Mutating an antibody Fv against RBM26

The target is human RNA-binding protein 26 (RBM26): TKLELRKVPPELNNISKLNEHFSRFGTLVNLQVAYNGDPEGALIQFATYEEAKKAISSTEAVLNNRFIKVYWHRE

The starting Fv, numbered sequentially along each chain, is: VH: QVQLQESGAGLVKPSETLSLTCGVAGGSFSHYYWSWIRQPPGKGLEWIGEIYHSGSLYYNPSLKSRVTISVDTSKSQFSLKLSSVTAADTAVYYCARDPFYSYSDTGWFDYWGQGTLVTVSS VL: DIQMTQSPSILSASVGDRVTITCRASQSIDSWLAWYQQKPGKAPTLVIYDASSLESGVPSRFSGTESGTEFTLTISSLQPDDFATYYCQQNESYPITFGQGTKLEIK

Backbone model:
């Protein structure tokens, strides 16, 4: 249910902008910017797997930057 | 099959503006990034910038002050303008397609135009 | 910017040889690397994407591997059609950057 973002420009890595993009795919239960000490990283957690799957399968670039990478989070 | 074709003047005088158009045939224009890439004679490739069908843009910082890329989706065309050219801008200019199938399936140029040489001559 | 450094600049080889070309990234790029082949007077064509995935229509003698920040293009048995210049390209982050090229010549 968790997605990890990498390469988010630090000046755009904020809760409001990331929520705007990802909330269209479902209910966000957790959103962390600068994840794991990486100013370019973020963690997005959806309420369900299906919502997270819809989000990672999207063809809409995050923050209009297609090289912001979206991965399944691995613990 | 998707086909890309560059067109525009092949000779440009120093300090003038280089202007090229890429026509796209045989495929969808949506959900692809459209790039300009150049190659000086005998040298490597330099990415100039890209445009999405929505008009979203990214320019190479090394050229950003002189580059304008635009799209006309009704004609399936996109264009390049490079201002204040010098002899260093002499190159073969390519247009190229980069799909955005997913966040993990993008960033590769699967179709290229044939390229057009633009010479900047003083 | 992520710099991509290819080696060797020129590689001389004979038909039937196994050849390797390397590309080193100036920082981690995971598997976000492609290889292109370019013949004189022609546009580049995609050979390998995602570091190791073969583009449709590319012969199986081409393969790509990675180790850390080093990426390798291998041609297992060189054919006459394979003499060309090869470029690597990263898409980890903007701007998109290419290696300087490796010219593969007939010995």
């Amino acid at each position: 249910t968790k997605l990890e973002l990498r390469k988010v420009p630090p000046e755009l890595n904020n809760i409001s902008k990331l929520n705007e993009h990802f909330s269209r795919f479902g209910t966000l239960v957790n959103l962390q910017v600068a994840y794991n000490g990486d100013p370019e990283g973020a963690l997005i957690q959806f309420a369900t797997y299906e919502e997270a799957k819809k989000a990672i399968s999207s063809t809409e670039a995050v923050l209009n930057n297609r090289f912001i990478k979206v991965y399944w989070h691995r613990e | 099959q998707v086909q890309l074709q560059e067109s525009g003047a092949g000779l440009v005088k120093p300090s003038e503006t280089l202007s090229l158009t890429c026509g796209v045939a045989g495929g969808s224009f949506s959900h692809y990034y459209w790039s300009w890439i150049r190659q000086p004679p005998g040298k490597g490739l330099e990415w100039i910038g890209e445009i999405y069908h929505s008009g979203s843009l990214y320019y190479n910082p090394s050229l950003k002050s002189r580059v304008t890329i635009s799209v006309d989706t009704s004609k399936s065309q996109f264009s390049l303008k490079l201002s204040s050219v010098t002899a260093a801008d002499t190159a073969v200019y390519y247009c190229a397609r980069d799909p955005f199938y997913s966040y993990s399936d993008t960033g590769w140029f699967d179709y290229w135009g044939q390229g057009t040489l633009v010479t900047v001559s003083s | 910017d992520i710099q991509m450094t290819q080696s060797p600049s020129i590689l001389s080889a004979s038909v039937g040889d196994r050849v390797t070309i390397t590309c080193r990234a100036s920082q981690s790029i995971d598997s976000w690397l492609a290889w292109y082949q370019q013949k004189p007077g022609k546009a580049p064509t995609l050979v390998i994407y995602d570091a190791s995935s073969l583009e449709s229509g590319v012969p199986s003698r081409f393969s790509g591997t990675e180790s850390g920040t080093e990426f390798t293009l291998t041609i297992s048995s060189l054919q006459p059609d394979d003499f060309a210049t090869y470029y690597c390209q990263q898409n980890e982050s903007y701007p998109i950057t290419f290696g300087q090229g490796t010219k593969l010549e007939i010995k």

All structures and binding effects here are model predictions, and experiments might show something different.

Would you expect heavy L57T and heavy S104T to loosen this binder's hold on the target? No, the predicted hold is far tighter. Neither original residue keeps a steady contact, whereas heavy T104 rests against target K69 and Y71, and heavy T57 grazes target N64. Threonine's extra methyl group at 104 plausibly adds packing that serine cannot supply, though the two mutations share the credit. Both enter the parent sequence, the best design so far, from which the next variant is made.

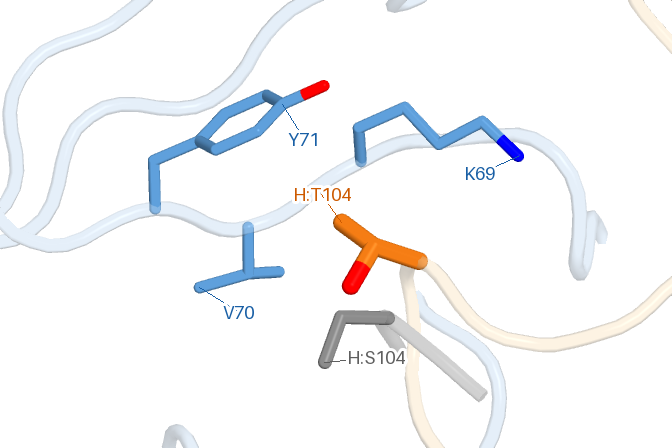
Heavy S104T beside target K69, V70 and Y71, with the old side chain gray, the new one orange and the target's residues blue. Only one of the repeated predictions is pictured each time, with dashes for its possible hydrogen bonds; the text goes by what most predictions agree on, which may be fewer bonds.

How would heavy Y33H and heavy T57L change the interaction with the target? They would weaken it greatly, according to the prediction. In the parent sequence, heavy Y33 lies against target R66 and heavy T57 brushes target N64. The variant cannot be placed reliably, so its contacts are unknown. A smaller ring may support the arginine less well, but the return to leucine could also contribute. Neither mutation is kept.

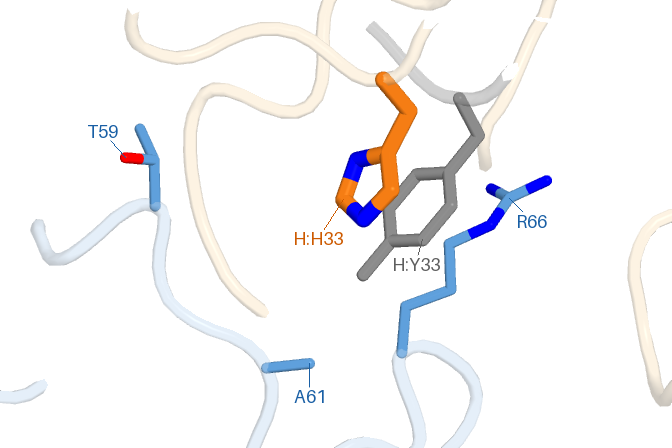
Heavy Y33H with target T59, A61 and R66.

After heavy T106D and light S93K, does the binder attach better than before? No, it is predicted to attach far less well. Heavy 106 trades a hydrogen bond to target R66 for a salt bridge and packing, and light 93 goes from skimming target F67 to a salt bridge with target E40. Some hydrogen bonds appear elsewhere, but heavy H31 and Y52 lose theirs to target T59, and heavy F100 leaves target A61. The new charge pairs seem not to repay this disturbance, and both mutations are dropped.

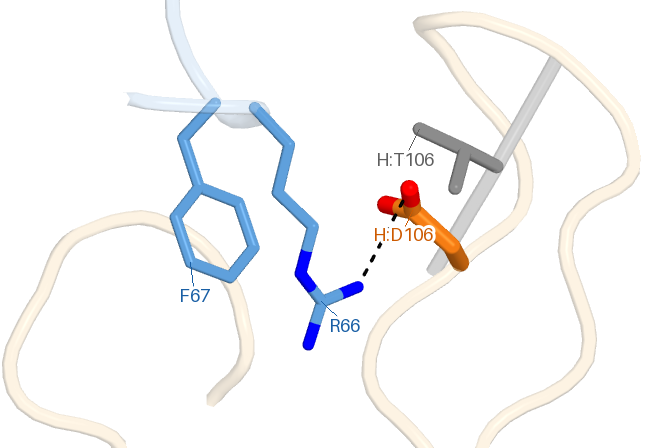
Heavy T106D with target R66 and F67.

Hypothetically, would heavy Y33E and light S93F make binding worse or better? Far worse, in the model. Heavy Y33 gives up the ring that supports target R66, and a bulky group replaces light S93, previously at the edge of target F67. No trustworthy pose shows what either new residue does. Both variants lacking heavy Y33 fare badly, which suggests that tyrosine matters, although each carries another mutation. The parent sequence stands.

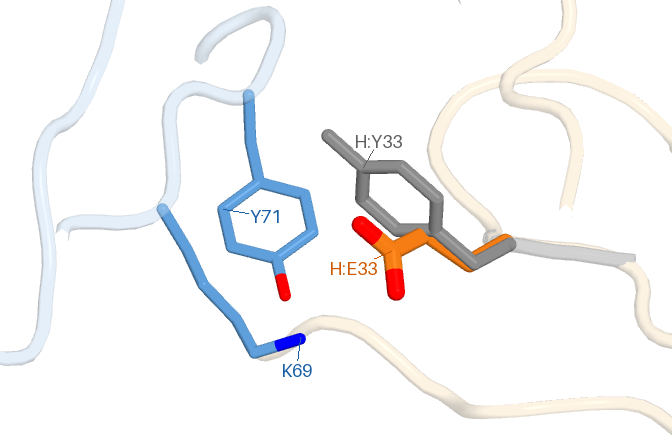
Heavy Y33E with target K69 and Y71, the old binder overlaid on the new pose.

Does heavy F100Y improve binding, or is it a liability? It is a large predicted liability. Phenylalanine fits against target T59, E60, A61 and R66, and tyrosine keeps all but E60. Despite some gains elsewhere, heavy Y103 also loses its packing against target E60 and A61, and heavy H31 its hydrogen bond to target T59. An added hydroxyl needs room and a polar partner, and this spot may lack them. Heavy F100 stays.

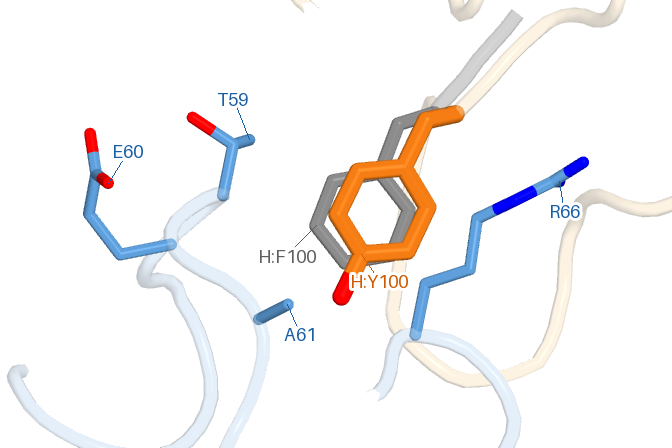
Heavy F100Y with target T59, E60, A61 and R66.

What do light N91Y and light S93R do to affinity for the target? They raise the computed affinity. Light 91 contacts target F67 before and after, but now offers an aromatic ring. Light 93 exchanges its faint touch on that phenylalanine for a salt bridge with target E40, while coming near the like charge of target K7. Heavy Y103 also gains a backbone hydrogen bond to target K69. Ring packing and charge pairing may both help, though the earlier variant with light K93 shows that reaching target E40 guarantees nothing. Both mutations join the parent sequence.

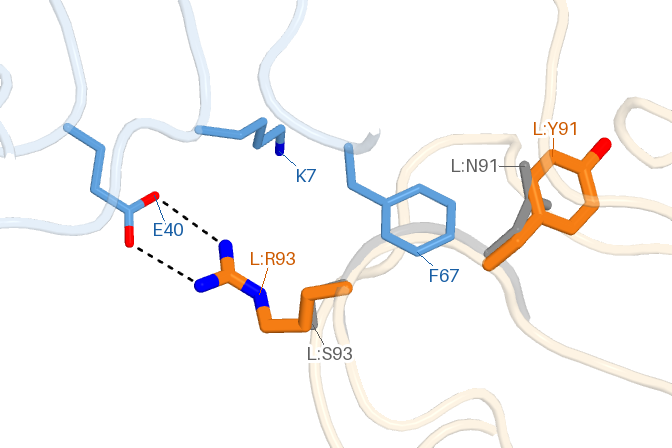
Light S93R and light N91Y with target K7, E40 and F67.

Would you expect light I96L to loosen the hold? No, the modelled hold is about the same. Both side chains sit against target F67, and being hydrophobic and equal in size, they probably serve it similarly. The parent sequence keeps isoleucine.

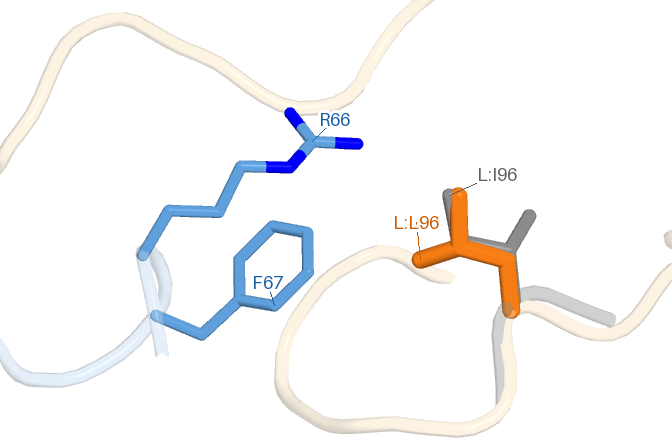
Light I96L with target R66 and F67.

How would heavy D98S change the interaction? It is predicted to strengthen it. Aspartate's salt bridge to target R66 becomes a hydrogen bond from serine, which alone does not explain the gain. One possibility is that, with heavy E50 already pairing with this arginine, a second carboxylate costs more to strip of water than it returns. Heavy S98 is carried forward.

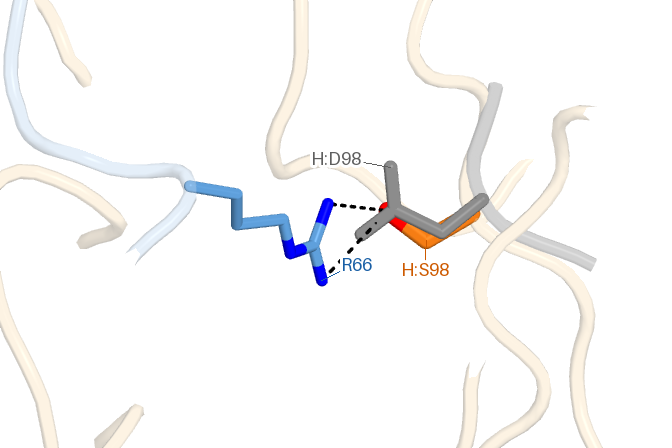
Heavy D98S with target R66.

Does the binder attach better after heavy F100T? No, it is expected to attach less well. Phenylalanine presses against target T59, A61 and R66, while threonine only just reaches T59 and R66. Heavy H31 and Y52 lose their hydrogen bonds to target T59, although heavy S56 gains one to target N64. Taken with the tyrosine variant, this suggests a site that needs bulk without a polar tip, and phenylalanine remains.

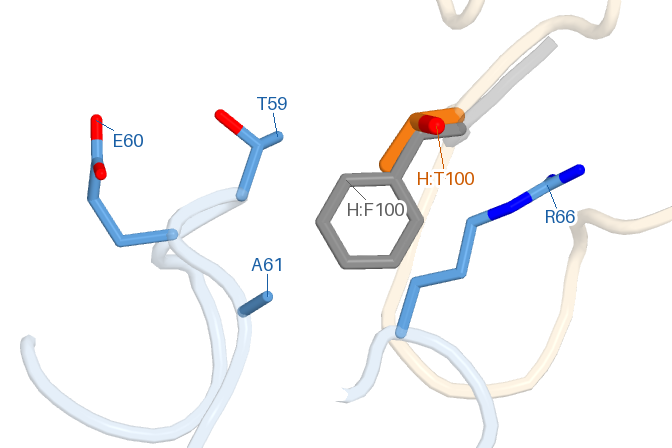
Heavy F100T with target T59, E60, A61 and R66.

Would heavy Y103M and heavy G107V make this binder worse or better? Far worse, by prediction. Heavy Y103 spreads across target I56, S58, E60, A61, V62, K69 and V70 and hydrogen bonds to the E60 backbone, whereas methionine retains only I56. Heavy V107 meets target R66 and F67 more fully than glycine does. Losing tyrosine's ring and hydroxyl is the likelier cause, but valine might also strain the loop, and the effects cannot be separated. Neither is adopted.

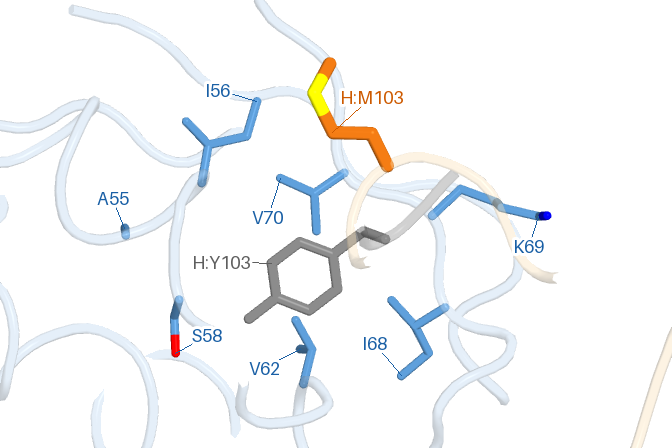
Heavy Y103M with target A55, I56, S58, V62, I68, K69 and V70.

Is heavy T104I an improvement or a liability? Neither, since predicted binding hardly moves. Isoleucine leans on target K69 and Y71 as threonine does, while elsewhere some packing is gained and heavy H31 loses its hydrogen bond to target T59. Both residues branch at the beta carbon, so shape may matter more here than a hydroxyl. Threonine stays in the parent sequence.

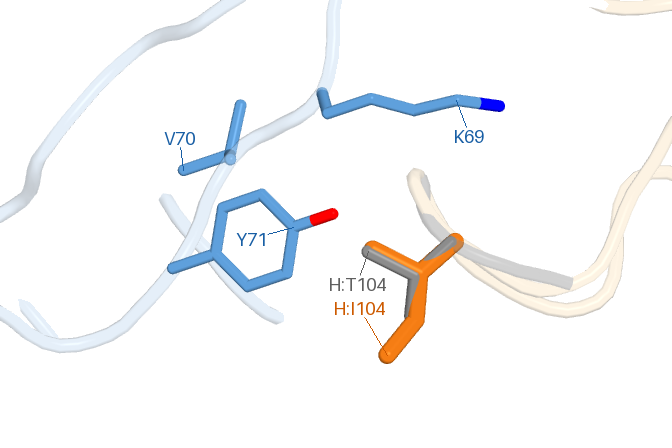
Heavy T104I with target K69, V70 and Y71.

What do heavy H31N and light E92D do to affinity? They raise it slightly in the model. Heavy N31 preserves the hydrogen bond to target T59 and adds packing against it. Light D92, though shorter than glutamate, keeps both the packing and the salt bridge with target K7. A snugger fit at either site could account for the small gain, and both mutations are kept.

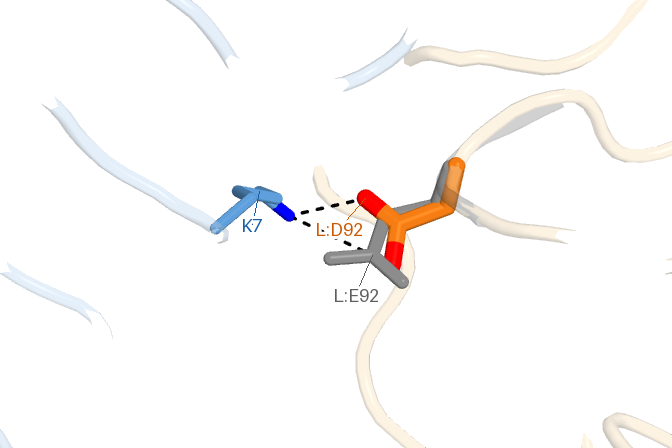
Light E92D with target K7.

Would you expect heavy T106W to loosen the hold? Yes, the predicted hold is much looser. Tryptophan settles against target F67 and K69 but gives up threonine's hydrogen bond to target R66. New contacts form elsewhere, yet heavy F100 loses target E60, and heavy Y103 loses target A61 and its backbone hydrogen bond to target K69. The large ring probably displaces its loop neighbours. A preference for a small, neutral, polar residue would also fit the earlier aspartate variant. Threonine is retained.

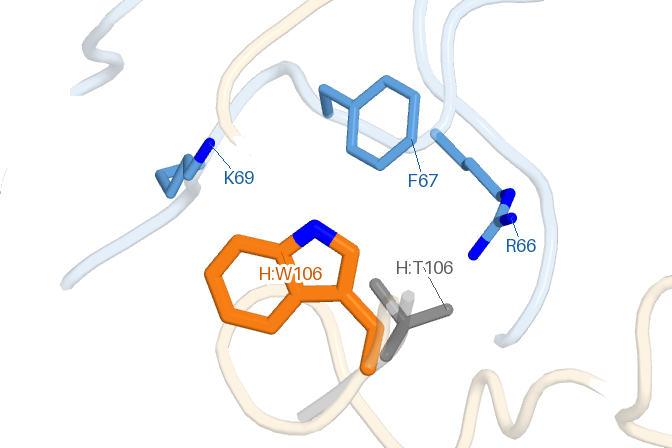
Heavy T106W with target R66, F67 and K69.

How would heavy S56Q change the interaction? It likely wouldn't, as computed binding is about the same. Serine scarcely reaches target N64, while glutamine lies against it and forms a hydrogen bond. That contact may only offset the cost of fixing a flexible side chain and displacing water. The parent sequence is unchanged.

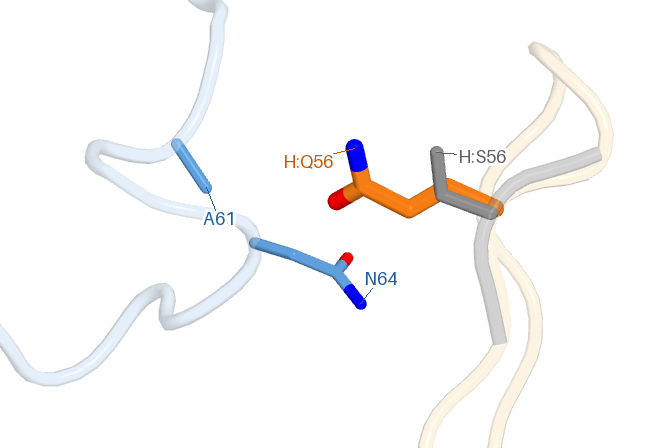
Heavy S56Q with target A61 and N64.

The best design carries heavy H31N, L57T, D98S and S104T with light N91Y, E92D and S93R. Its interface is confidently modelled, and it is predicted to bind far better than the start.

Its sequence is: VH: QVQLQESGAGLVKPSETLSLTCGVAGGSFSNYYWSWIRQPPGKGLEWIGEIYHSGSTYYNPSLKSRVTISVDTSKSQFSLKLSSVTAADTAVYYCARSPFYSYTDTGWFDYWGQGTLVTVSS VL: DIQMTQSPSILSASVGDRVTITCRASQSIDSWLAWYQQKPGKAPTLVIYDASSLESGVPSRFSGTESGTEFTLTISSLQPDDFATYYCQQYDRYPITFGQGTKLEIK

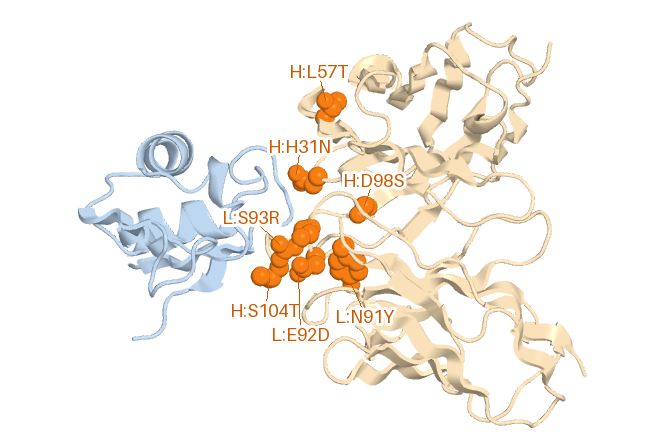
The final complex, with the target pale blue, the binder pale orange and the side chains that differ from the start as orange spheres.

The predictions favor an aromatic core in the third heavy-chain loop: phenylalanine at heavy 100 against target T59 to A61, and tyrosine at heavy 103 reaching from target I56 to V70. Beside them, threonine or isoleucine at heavy 104 suits target K69 and Y71. Target R66 is best served by heavy Y33, the charge of heavy E50, and small neutral hydrogen bonders at heavy 98 and 106, while heavy N31 and Y52 hold target T59 and heavy T57 meets target N64. On the light chain, the favored arrangement surrounds target F67 with Y91, Y94 and isoleucine or leucine at 96. It also sets light W32 against target K69, acids at light 30 and 92 near target K7, and light R93 opposite target E40.

The predictions argue against tyrosine or threonine at heavy 100 and bulk at heavy 106. Less certainly, because those mutations come in pairs, they discourage an acid at heavy 106 and replacing heavy Y33 or Y103. An added salt bridge or hydrogen bond is not enough to expect tighter binding, especially when it unsettles existing contacts.